Student: The target is an anti-sigma factor antagonist from Nonomuraea, with this sequence: MHAPFAITSEYFGDTAVISLIGELDTTRCPQLDEALGASLSGGRIHLVVDTAELTFCDSMGLRTFLDYVERARQAGGWLRMAGVRGVLRRLLDVTGVSAVVPIDPDVPTALRARLPGGDALGL

The starting nanobody has this one: EVQLVESGGGLVQAGGSLRLSCAASGSIPSDNFMGWYRQAPGKQRVVVASIFTNGITVYSNSVKGRFTISRDNAKNTVYLQMNSLKPEDTAVYYCWLLDEYNTDYWGQGTQVTVSS

This is the structural model for those sequences.
């Protein structure tokens, strides 16, 4: 029986929107790694992680996000998070990540960061 | 259960440097965040810097470029090199560990005082 975790991907030029639904824990981190990795290797250097439907995240999930913040930066792009709340918000706050990774209220706002004169880019 | 012991605090003049160390012992998970919080008199305890076991680091904006966090996984020890210290850095500095189950562990704290 499939546990409540799903990933969907949408592509807009050099940008990927990776939507997470359900609970992200250690056992699901390889799935996330594969989706983010495939997006970068496919030329999507701008990653928007939509967490609006994410109901749980642990520190291993957060580690995976941070790894791809750095990988996207190295590729000349960025990673931004959209719709952050709940447990993920707590993790971002207690680790200090919320001060250094761009967090947007929704995907449309995050997507505007790829345009000239958009939001100031995070790391 | 995890125990954290800080060392390296003290009194230093503005512009000076200090290096904090924190050794973790007990049932330490193979993957974790370690880091440093600080609490100035009358203020809330706030995160200064954190580092994951694979070396990924995070810094608060107030210390970025002046402080460097590092870790020695073989010794389960985290370090904070604090350069260009300012009076506003005066606080009790607490070592912190977050395990893979999102449980926090705290040290007893070490005082850092930066005189002008």
């Amino acid at each position: 029986m499939h546990a409540p975790f799903a990933i969907t991907s949408e592509y807009f030029g050099d940008t990927a929107v990776i939507s997470l639904i359900g609970e992200l824990d250690t056992t699901r981190c390889p799935q996330l790694d594969e989706a983010l990795g495939a997006s970068l290797s496919g030329g999507r250097i701008h990653l928007v992680v939509d967490t609006a439907e994410l109901t749980f995240c642990d520190s291993m999930g957060l580690r995976t996000f941070l790894d791809y913040v750095e990988r996207a930066r190295q590729a000349g792009g960025w990673l931004r998070m959209a719709g952050v709340r709940g447990v993920l918000r707590r993790l971002l706050d207690v680790t200090g990540v919320s001060a250094v990774v761009p967090i947007d209220p929704d995907v449309p706002t995050a997507l505007r960061a790829r345009l000239p004169g958009g939001d100031a880019l995070g790391l | 259960e995890v125990q954290l012991v800080e060392s390296g605090g003290g009194l230093v003049q503005a512009g000076g440097s200090l290096r904090l160390s924190c050794a973790a012992s007990g049932s330490i998970p193979s993957d974790n965040f370690m880091g440093w919080y600080r609490q100035a008199p009358g203020k809330q305890r706030v995160v200064v810097a954190s580092i994951f076991t694979n070396g990924i680091t995070v810094y608060s904006n107030s210390v970025k470029g002046r402080f460097t966090i590092s870790r020695d996984n073989a010794k389960n020890t985290v370090y904070l090199q604090m350069n260009s210290l300012k009076p506003e850095d005066t606080a009790v500095y607490y070592c912190w560990l977050l395990d893979e189950y999102n449980t926090d562990y705290w040290g007893q704290g070490t005082q850092v005082t930066v005189s002008s």

Tutor: All the structures and binding effects here come from computation rather than measurement.

Student: Is a binder with histidine in place of Phe52, glycine in place of Leu98 and tryptophan in place of Asp99 predicted to be worse at binding than the starting design?

Tutor: Yes, it is predicted to be far worse. Originally, Phe52 in CDR2 rests against the target's Arg63, while in CDR3 Leu98 grazes the surface and Asp99's backbone hydrogen-bonds to target Ser59. The variant has no reliable pose, and no single replacement can be blamed.

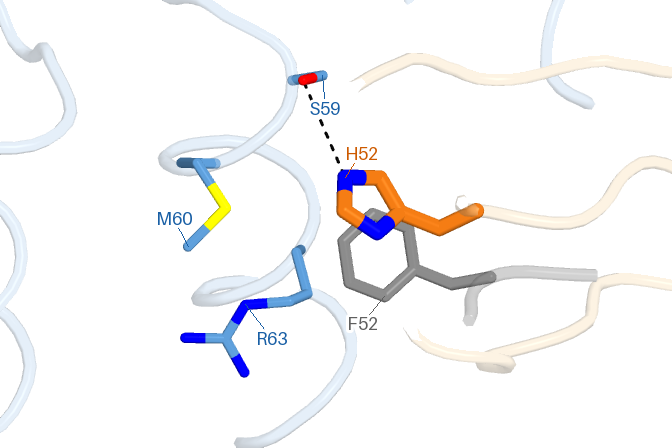
Histidine in place of Phe52, with the old side chain gray, the new one orange and target Ser59, Met60 and Arg63 blue. Here and below, any dashes link polar atoms that lie close in one sampled model; the discussion ignores those that don't recur across predictions.

Student: Would one anticipate weaker predicted binding with histidine in place of Phe33?

Tutor: Yes, much weaker binding is predicted. This CDR1 phenylalanine lies against Ser59, Leu62, Leu66 and Thr95 on the target's helices. Histidine keeps only Thr95, although the binder's Phe52 picks up the others. In this setting, the smaller, more polar ring probably covers the greasy patch less well.

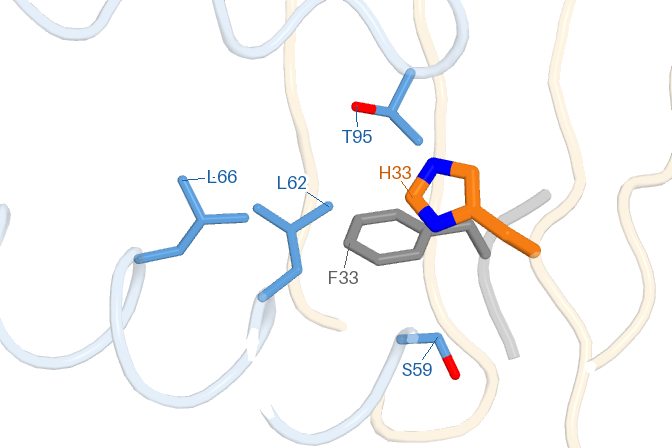
Histidine in place of Phe33, with target Ser59, Leu62, Leu66 and Thr95.

Student: How would you characterise asparagine in place of Thr53?

Tutor: Unfavourable: predicted binding suffers. Neither residue at this CDR2 position steadily touches the target, so the effect seems indirect. Other binder residues lose packing against target Met60, Asp67 and Gly96, while gaining some at Ser59 and Val94.

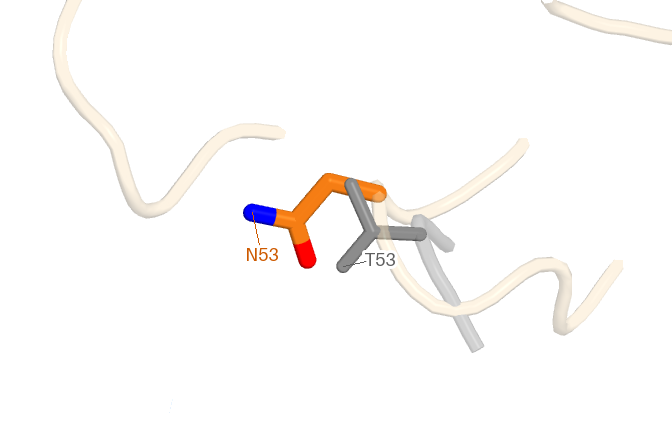
Asparagine in place of Thr53, with no target residue near enough to draw.

Student: Is complex formation favoured or disfavoured by phenylalanine in place of Asp31 and glutamine in place of Leu98?

Tutor: Strongly disfavoured, in the prediction. Asp31 normally meets the target's Met60, and Leu98 sits near its Leu91 and Val94. A polar glutamine may suit those neighbours poorly, but the variant cannot be placed confidently and the two effects cannot be separated.

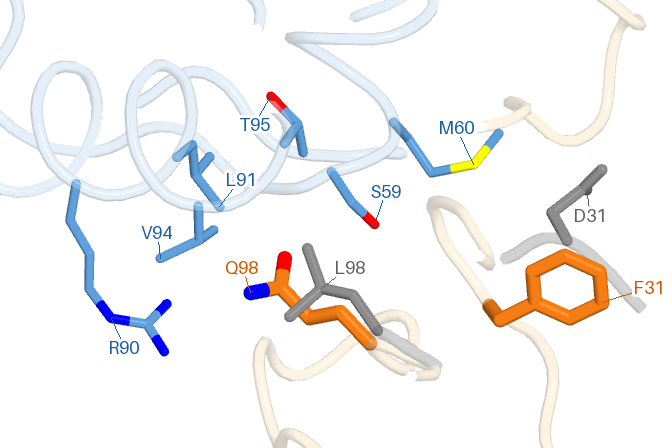
Glutamine in place of Leu98 and phenylalanine in place of Asp31, laid onto the earlier pose beside target Met60, Leu91 and Val94.

Student: Do methionine in place of Phe33, tryptophan in place of Phe52 and threonine in place of Asn102 give better computed affinity?

Tutor: No, predicted affinity is far poorer. Besides altering both phenylalanines, this step removes a CDR3 asparagine that hydrogen-bonds to the target's backbone at Cys57 and Ser59. The shorter threonine might not reach, though there is no trustworthy pose to check.

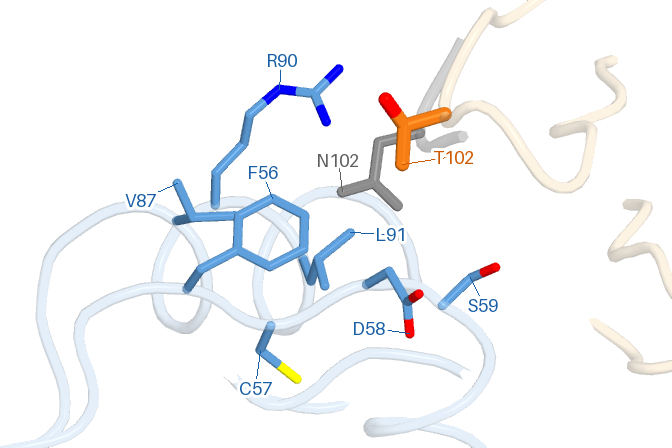
Threonine in place of Asn102, laid onto the earlier pose beside target Cys57, Asp58, Ser59 and Leu91.

Student: Does glycine in place of Phe33 weaken or strengthen the association?

Tutor: It greatly weakens the modelled association, and no dependable pose emerges. Glycine has no side chain, so the ring's packing against target Leu62 and Leu66 is presumably lost.

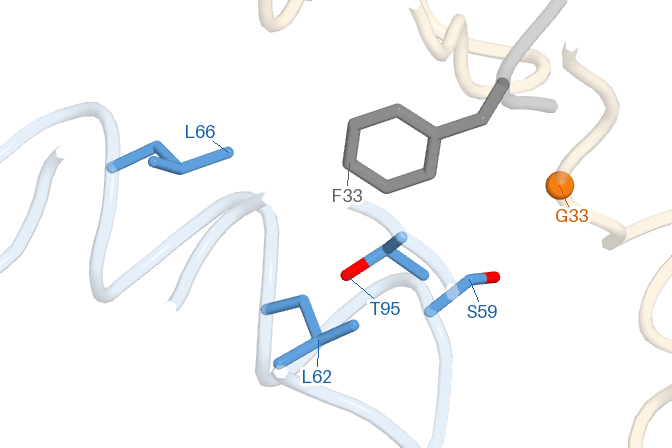
Glycine in place of Phe33, with target Ser59, Leu62, Leu66 and Thr95.

Student: Is modelled binding worse with asparagine in place of Tyr59 and threonine in place of Glu100?

Tutor: No, it is predicted to be better, and this becomes the best design so far. Before and after, binder position 59 only brushes target Val100, and position 100 only brushes target Asp58 and Ser59, so the contacts don't explain the gain. Removing a negative charge near that aspartate might help, but neither replacement is tested alone.

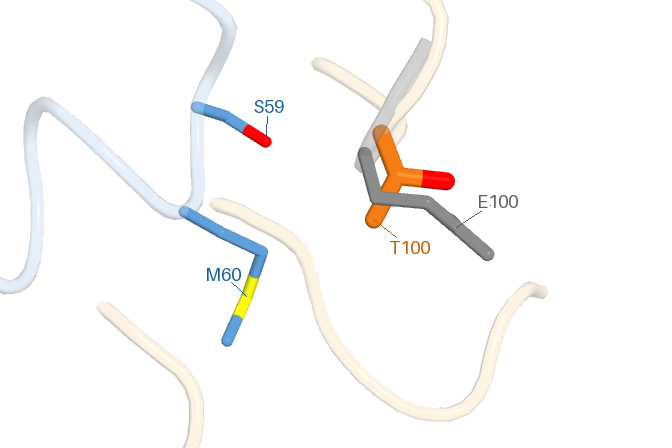
Threonine in place of Glu100, with target Ser59 and Met60.

Student: Building on that, is weaker binding expected with valine in place of Ile28 and histidine in place of Phe33?

Tutor: Yes, far weaker binding is expected. Position 28 makes no lasting contact either way. The histidine hydrogen-bonds to the backbone of target Ser59 but gives up Leu62, Leu66 and Thr95. The binder's Phe52 takes over those leucines, while its Asn102 loses hold of target Arg90 and Leu91.

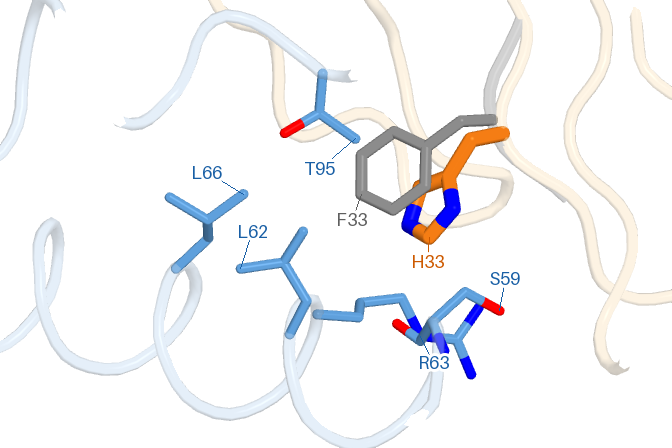
Histidine in place of Phe33, with target Ser59, Leu62, Arg63, Leu66 and Thr95.

Student: What is the effect of leucine in place of Phe33 and phenylalanine in place of Asp99?

Tutor: Very unfavourable: computed binding drops sharply, with no convincing pose. Leucine is hydrophobic but lacks the flat ring that lay against the target's helices, and phenylalanine adds bulk where Asp99 only skimmed target Ser59. Either could be responsible.

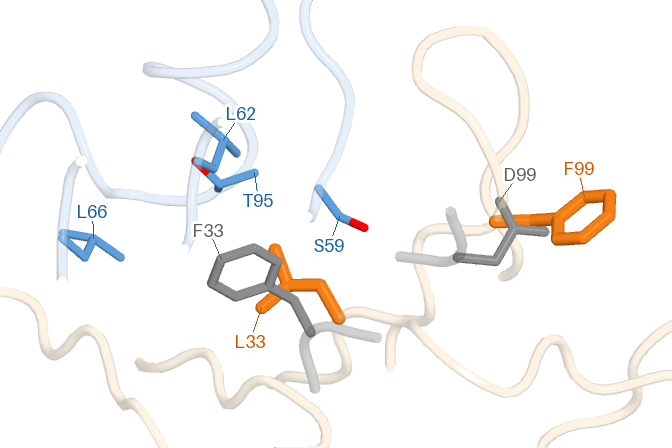
Leucine in place of Phe33 and phenylalanine in place of Asp99, with target Ser59, Leu62, Leu66 and Thr95.

Student: Is the complex favoured or disfavoured by arginine in place of Ser30, threonine in place of Ser50 and asparagine in place of Thr53?

Tutor: Disfavoured, according to the prediction. Positions 30 and 53 form no steady contacts before or after. Thr50, like the serine, touches target Thr95 and hydrogen-bonds to its backbone. The contacts leave this loss unexplained.

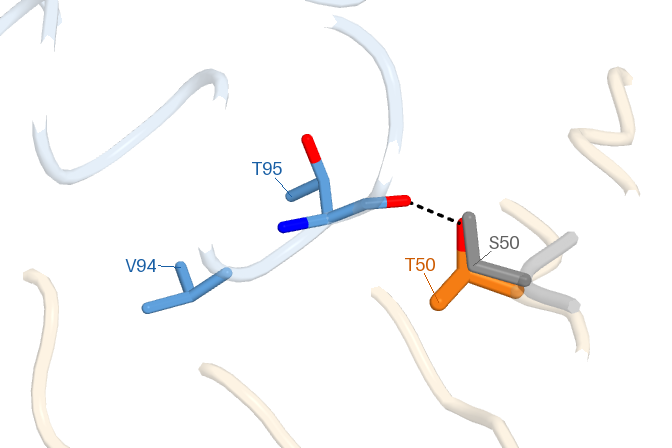
Threonine in place of Ser50, with target Val94 and Thr95.

Student: Does histidine in place of Phe33, with tyrosine back in place of Asn59, give better computed affinity than the best design so far?

Tutor: No, much poorer predicted affinity. The tyrosine hardly reaches target Val100, just like the asparagine. Histidine retains only target Thr95 among the phenylalanine's partners, and the binder's Ser50 and Phe52 also lose some packing.

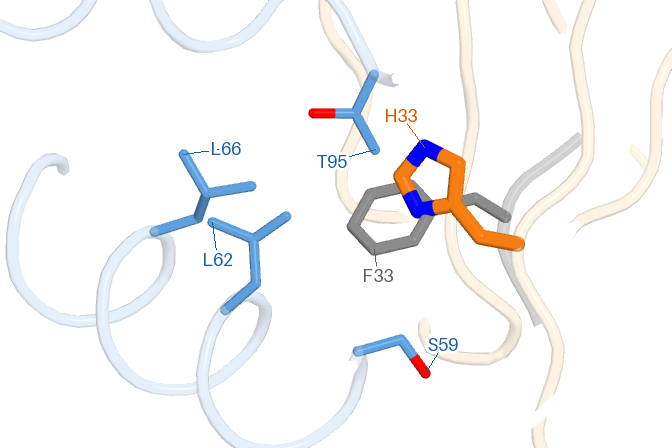
Histidine in place of Phe33, beside target Ser59, Leu62, Leu66 and Thr95.

Student: Do glutamate in place of Asp31, leucine in place of Asn102 and phenylalanine in place of Asp104 weaken or strengthen the association?

Tutor: They are predicted to weaken it greatly. Glutamate still meets target Met60. Leucine packs against the target's Phe56 and Asp58 but cannot make the asparagine's hydrogen bonds to the backbone there. Phenylalanine trades a salt bridge with target Arg90 for contact with Val94. Greasy contacts seem a poor substitute for these polar ones.

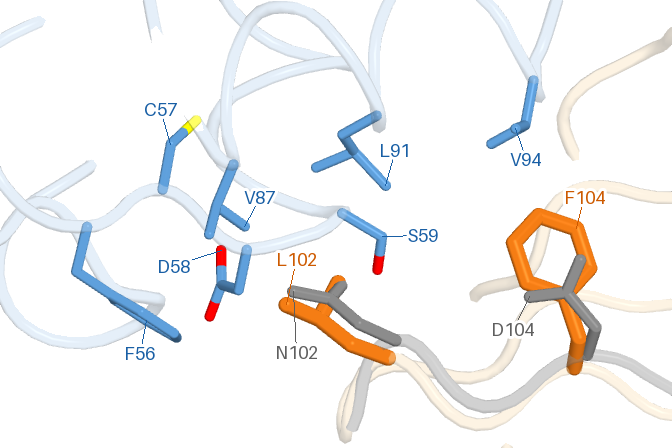
Leucine in place of Asn102 and phenylalanine in place of Asp104, with target Phe56, Cys57, Asp58, Ser59 and Val94.

Student: Is modelled binding worse with arginine in place of Ser30, histidine in place of Phe33 and threonine in place of Ser50?

Tutor: No, it is predicted to be better, and all three replacements carry forward. His33 hydrogen-bonds to the backbone of target Ser59 and leans on Arg63, while the binder's Phe52 now covers target Leu62, Leu66 and Thr95. Thr50 keeps the serine's contacts, and Arg30 has no steady partner.

Histidine fares badly without these companions, and they fare poorly alongside Phe33 and Asn53, so the combination appears to matter. Perhaps a polar ring works once Phe52 covers enough of the hydrophobic patch.

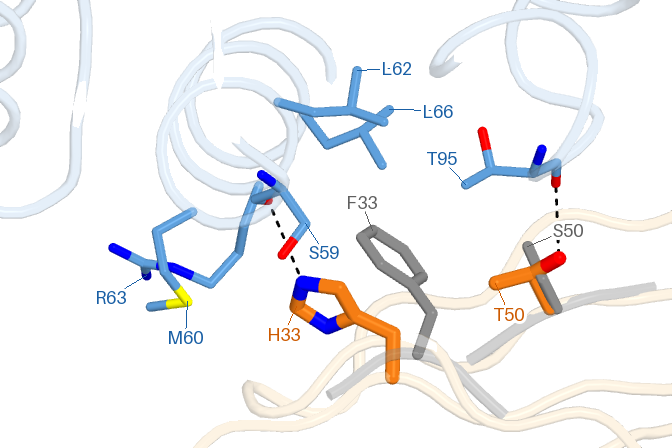
Histidine in place of Phe33 and threonine in place of Ser50, with target Ser59, Leu62, Arg63, Leu66 and Thr95.

Student: Would one anticipate weaker modelled binding with leucine in place of Phe52 and arginine in place of Ile56?

Tutor: Yes, far weaker binding is predicted, and the pose becomes uncertain. Phe52 by now spans target Leu62, Arg63, Leu66, Thr95 and Val97, and Ile56 adjoins target Leu66 and Asp67. Shrinking one and charging the other plausibly disrupts this largely hydrophobic centre.

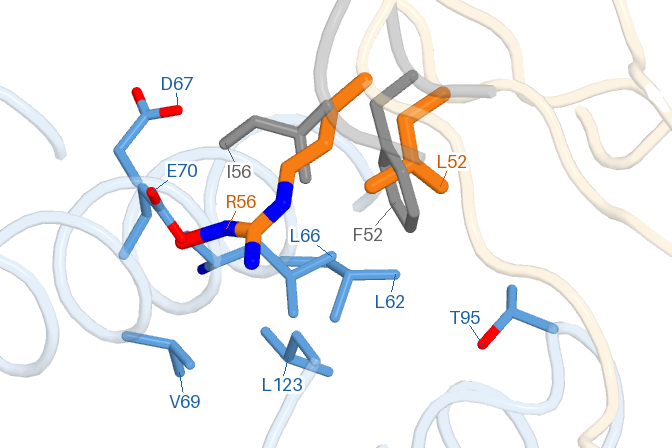
Leucine in place of Phe52 and arginine in place of Ile56, with target Leu62, Leu66, Asp67 and Thr95.

Student: Characterise the effect of alanine in place of Asn54.

Tutor: Strongly unfavourable for predicted binding. Asn54 in CDR2 lies against target Arg63 and hydrogen-bonds to Asp67 on the same helix. Alanine loses the bond and scarcely reaches the arginine, and CDR1's contacts rearrange. Since this replacement comes alone, the amide looks important.

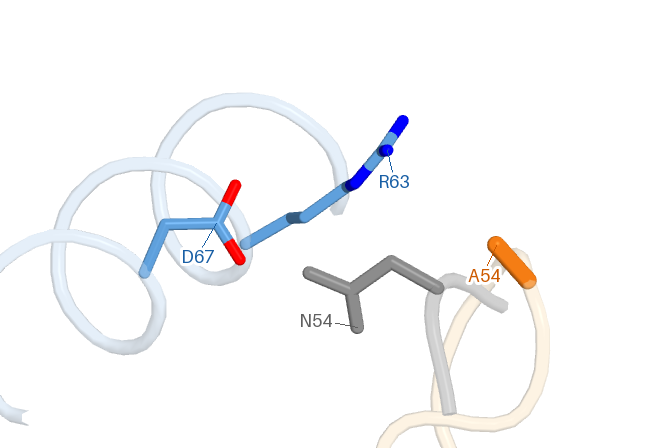
Alanine in place of Asn54, with target Arg63 and Asp67.

Student: Is complex formation favoured or disfavoured by phenylalanine in place of Asn59 and leucine in place of Asn102?

Tutor: Heavily disfavoured in the model, with no reliable pose. The binder's Asn59 has no steady contact to lose, whereas Asn102 bonds to the backbone of target Cys57 and Ser59. Losing those bonds is a plausible cause, though this step doesn't isolate it.

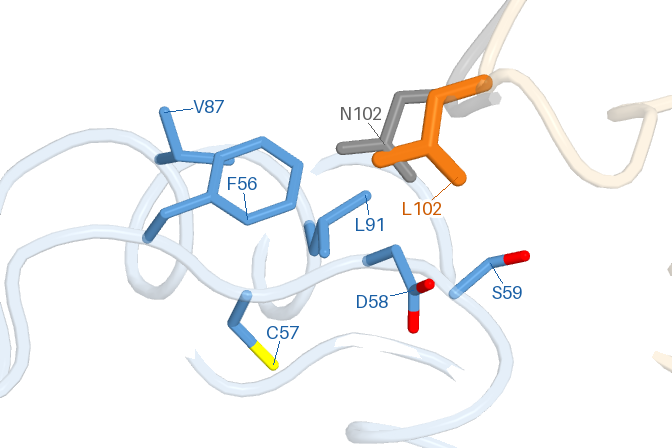
Leucine in place of Asn102, laid onto the earlier pose beside target Cys57, Asp58, Ser59 and Leu91.

Student: Does asparagine in place of Thr53 give better computed affinity than the best design so far has?

Tutor: Yes, better predicted affinity, so it is kept. Thr53 now touches target Met60, and asparagine preserves that contact while adding a hydrogen bond to target Arg63. That apparently outweighs His33 losing its packing and backbone bond with target Ser59. In the starting design, where the same replacement hurts, this position has no steady contact, so its value seems to depend on its surroundings.

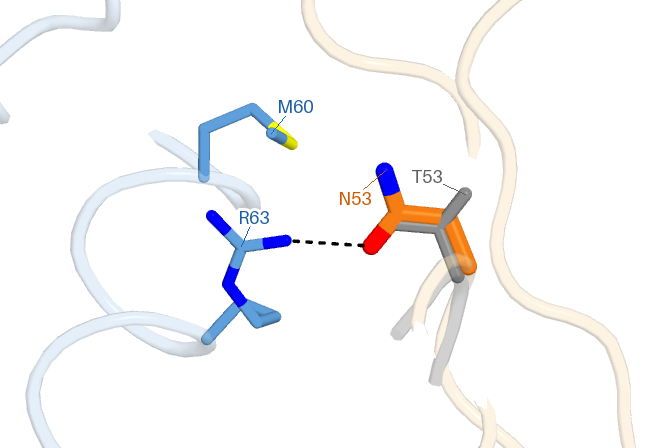
Asparagine in place of Thr53, with target Met60 and Arg63.

Student: Do lysine in place of Asn53 and leucine in place of Ile56 weaken or strengthen the association?

Tutor: They weaken the predicted association severely, and the pose shifts. Lysine loses target Met60 and Arg63, perhaps repelled by the arginine. Position 56 moves from target Leu66 and Asp67 to Ser59, Leu62 and Arg63, and the binder's Phe52 comes away from target Arg63 and Leu66. Either replacement could drive the shift.

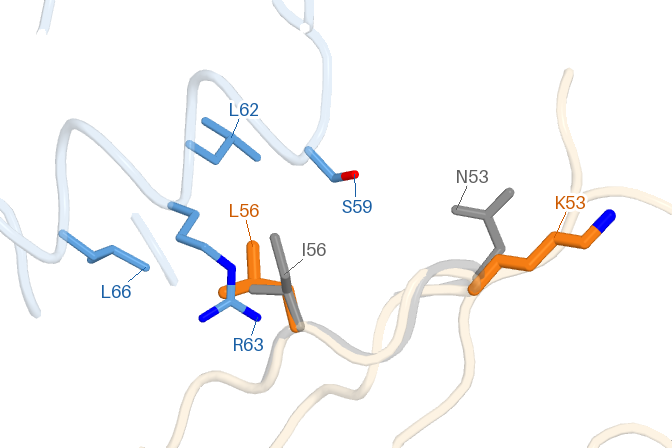
Leucine in place of Ile56 and lysine in place of Asn53, with the old binder laid onto the new pose beside target Ser59, Leu62, Arg63 and Leu66.

Student: Which design is best overall?

Tutor: The one that has acquired Arg30, His33, Thr50, Asn53, Asn59 and Thr100. It is predicted to bind far better than the start, with a confidently modelled interface. Its sequence is: EVQLVESGGGLVQAGGSLRLSCAASGSIPRDNHMGWYRQAPGKQRVVVATIFNNGITVNSNSVKGRFTISRDNAKNTVYLQMNSLKPEDTAVYYCWLLDTYNTDYWGQGTQVTVSS

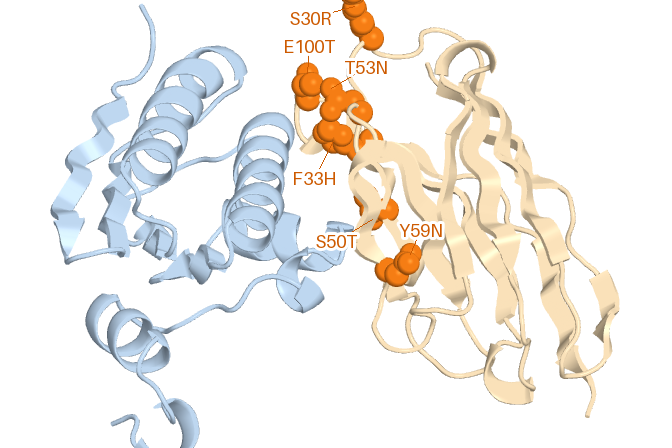
The whole final complex, with the target pale blue, the binder pale orange and side chains that differ from the start as orange spheres.

Student: What does this target want from a binder?

Tutor: The predictions favour a hydrophobic centre, with the binder's aromatic Phe52 and branched Ile56 and Val58 covering the patch around target Leu62, Leu66 and Val97. Around it they favour neutral hydrogen-bonding side chains: His33 for target Ser59, Asn53 for target Arg63, Asn54 for target Asp67, Thr50 for the backbone of target Thr95, and Asn102 for that of target Cys57 and Ser59. The binder's Tyr37 and Trp96 also hold target Val94, though they, like Val58, are never varied.

The predictions argue against glycine at binder position 33 and alanine at 54. From combined replacements only, they also discourage changing Phe52, Ile56, Leu98 or Asn102, or putting a bulky aromatic at 99. His33 and Asn53 are favoured only in certain company, so each should be judged together with its neighbours.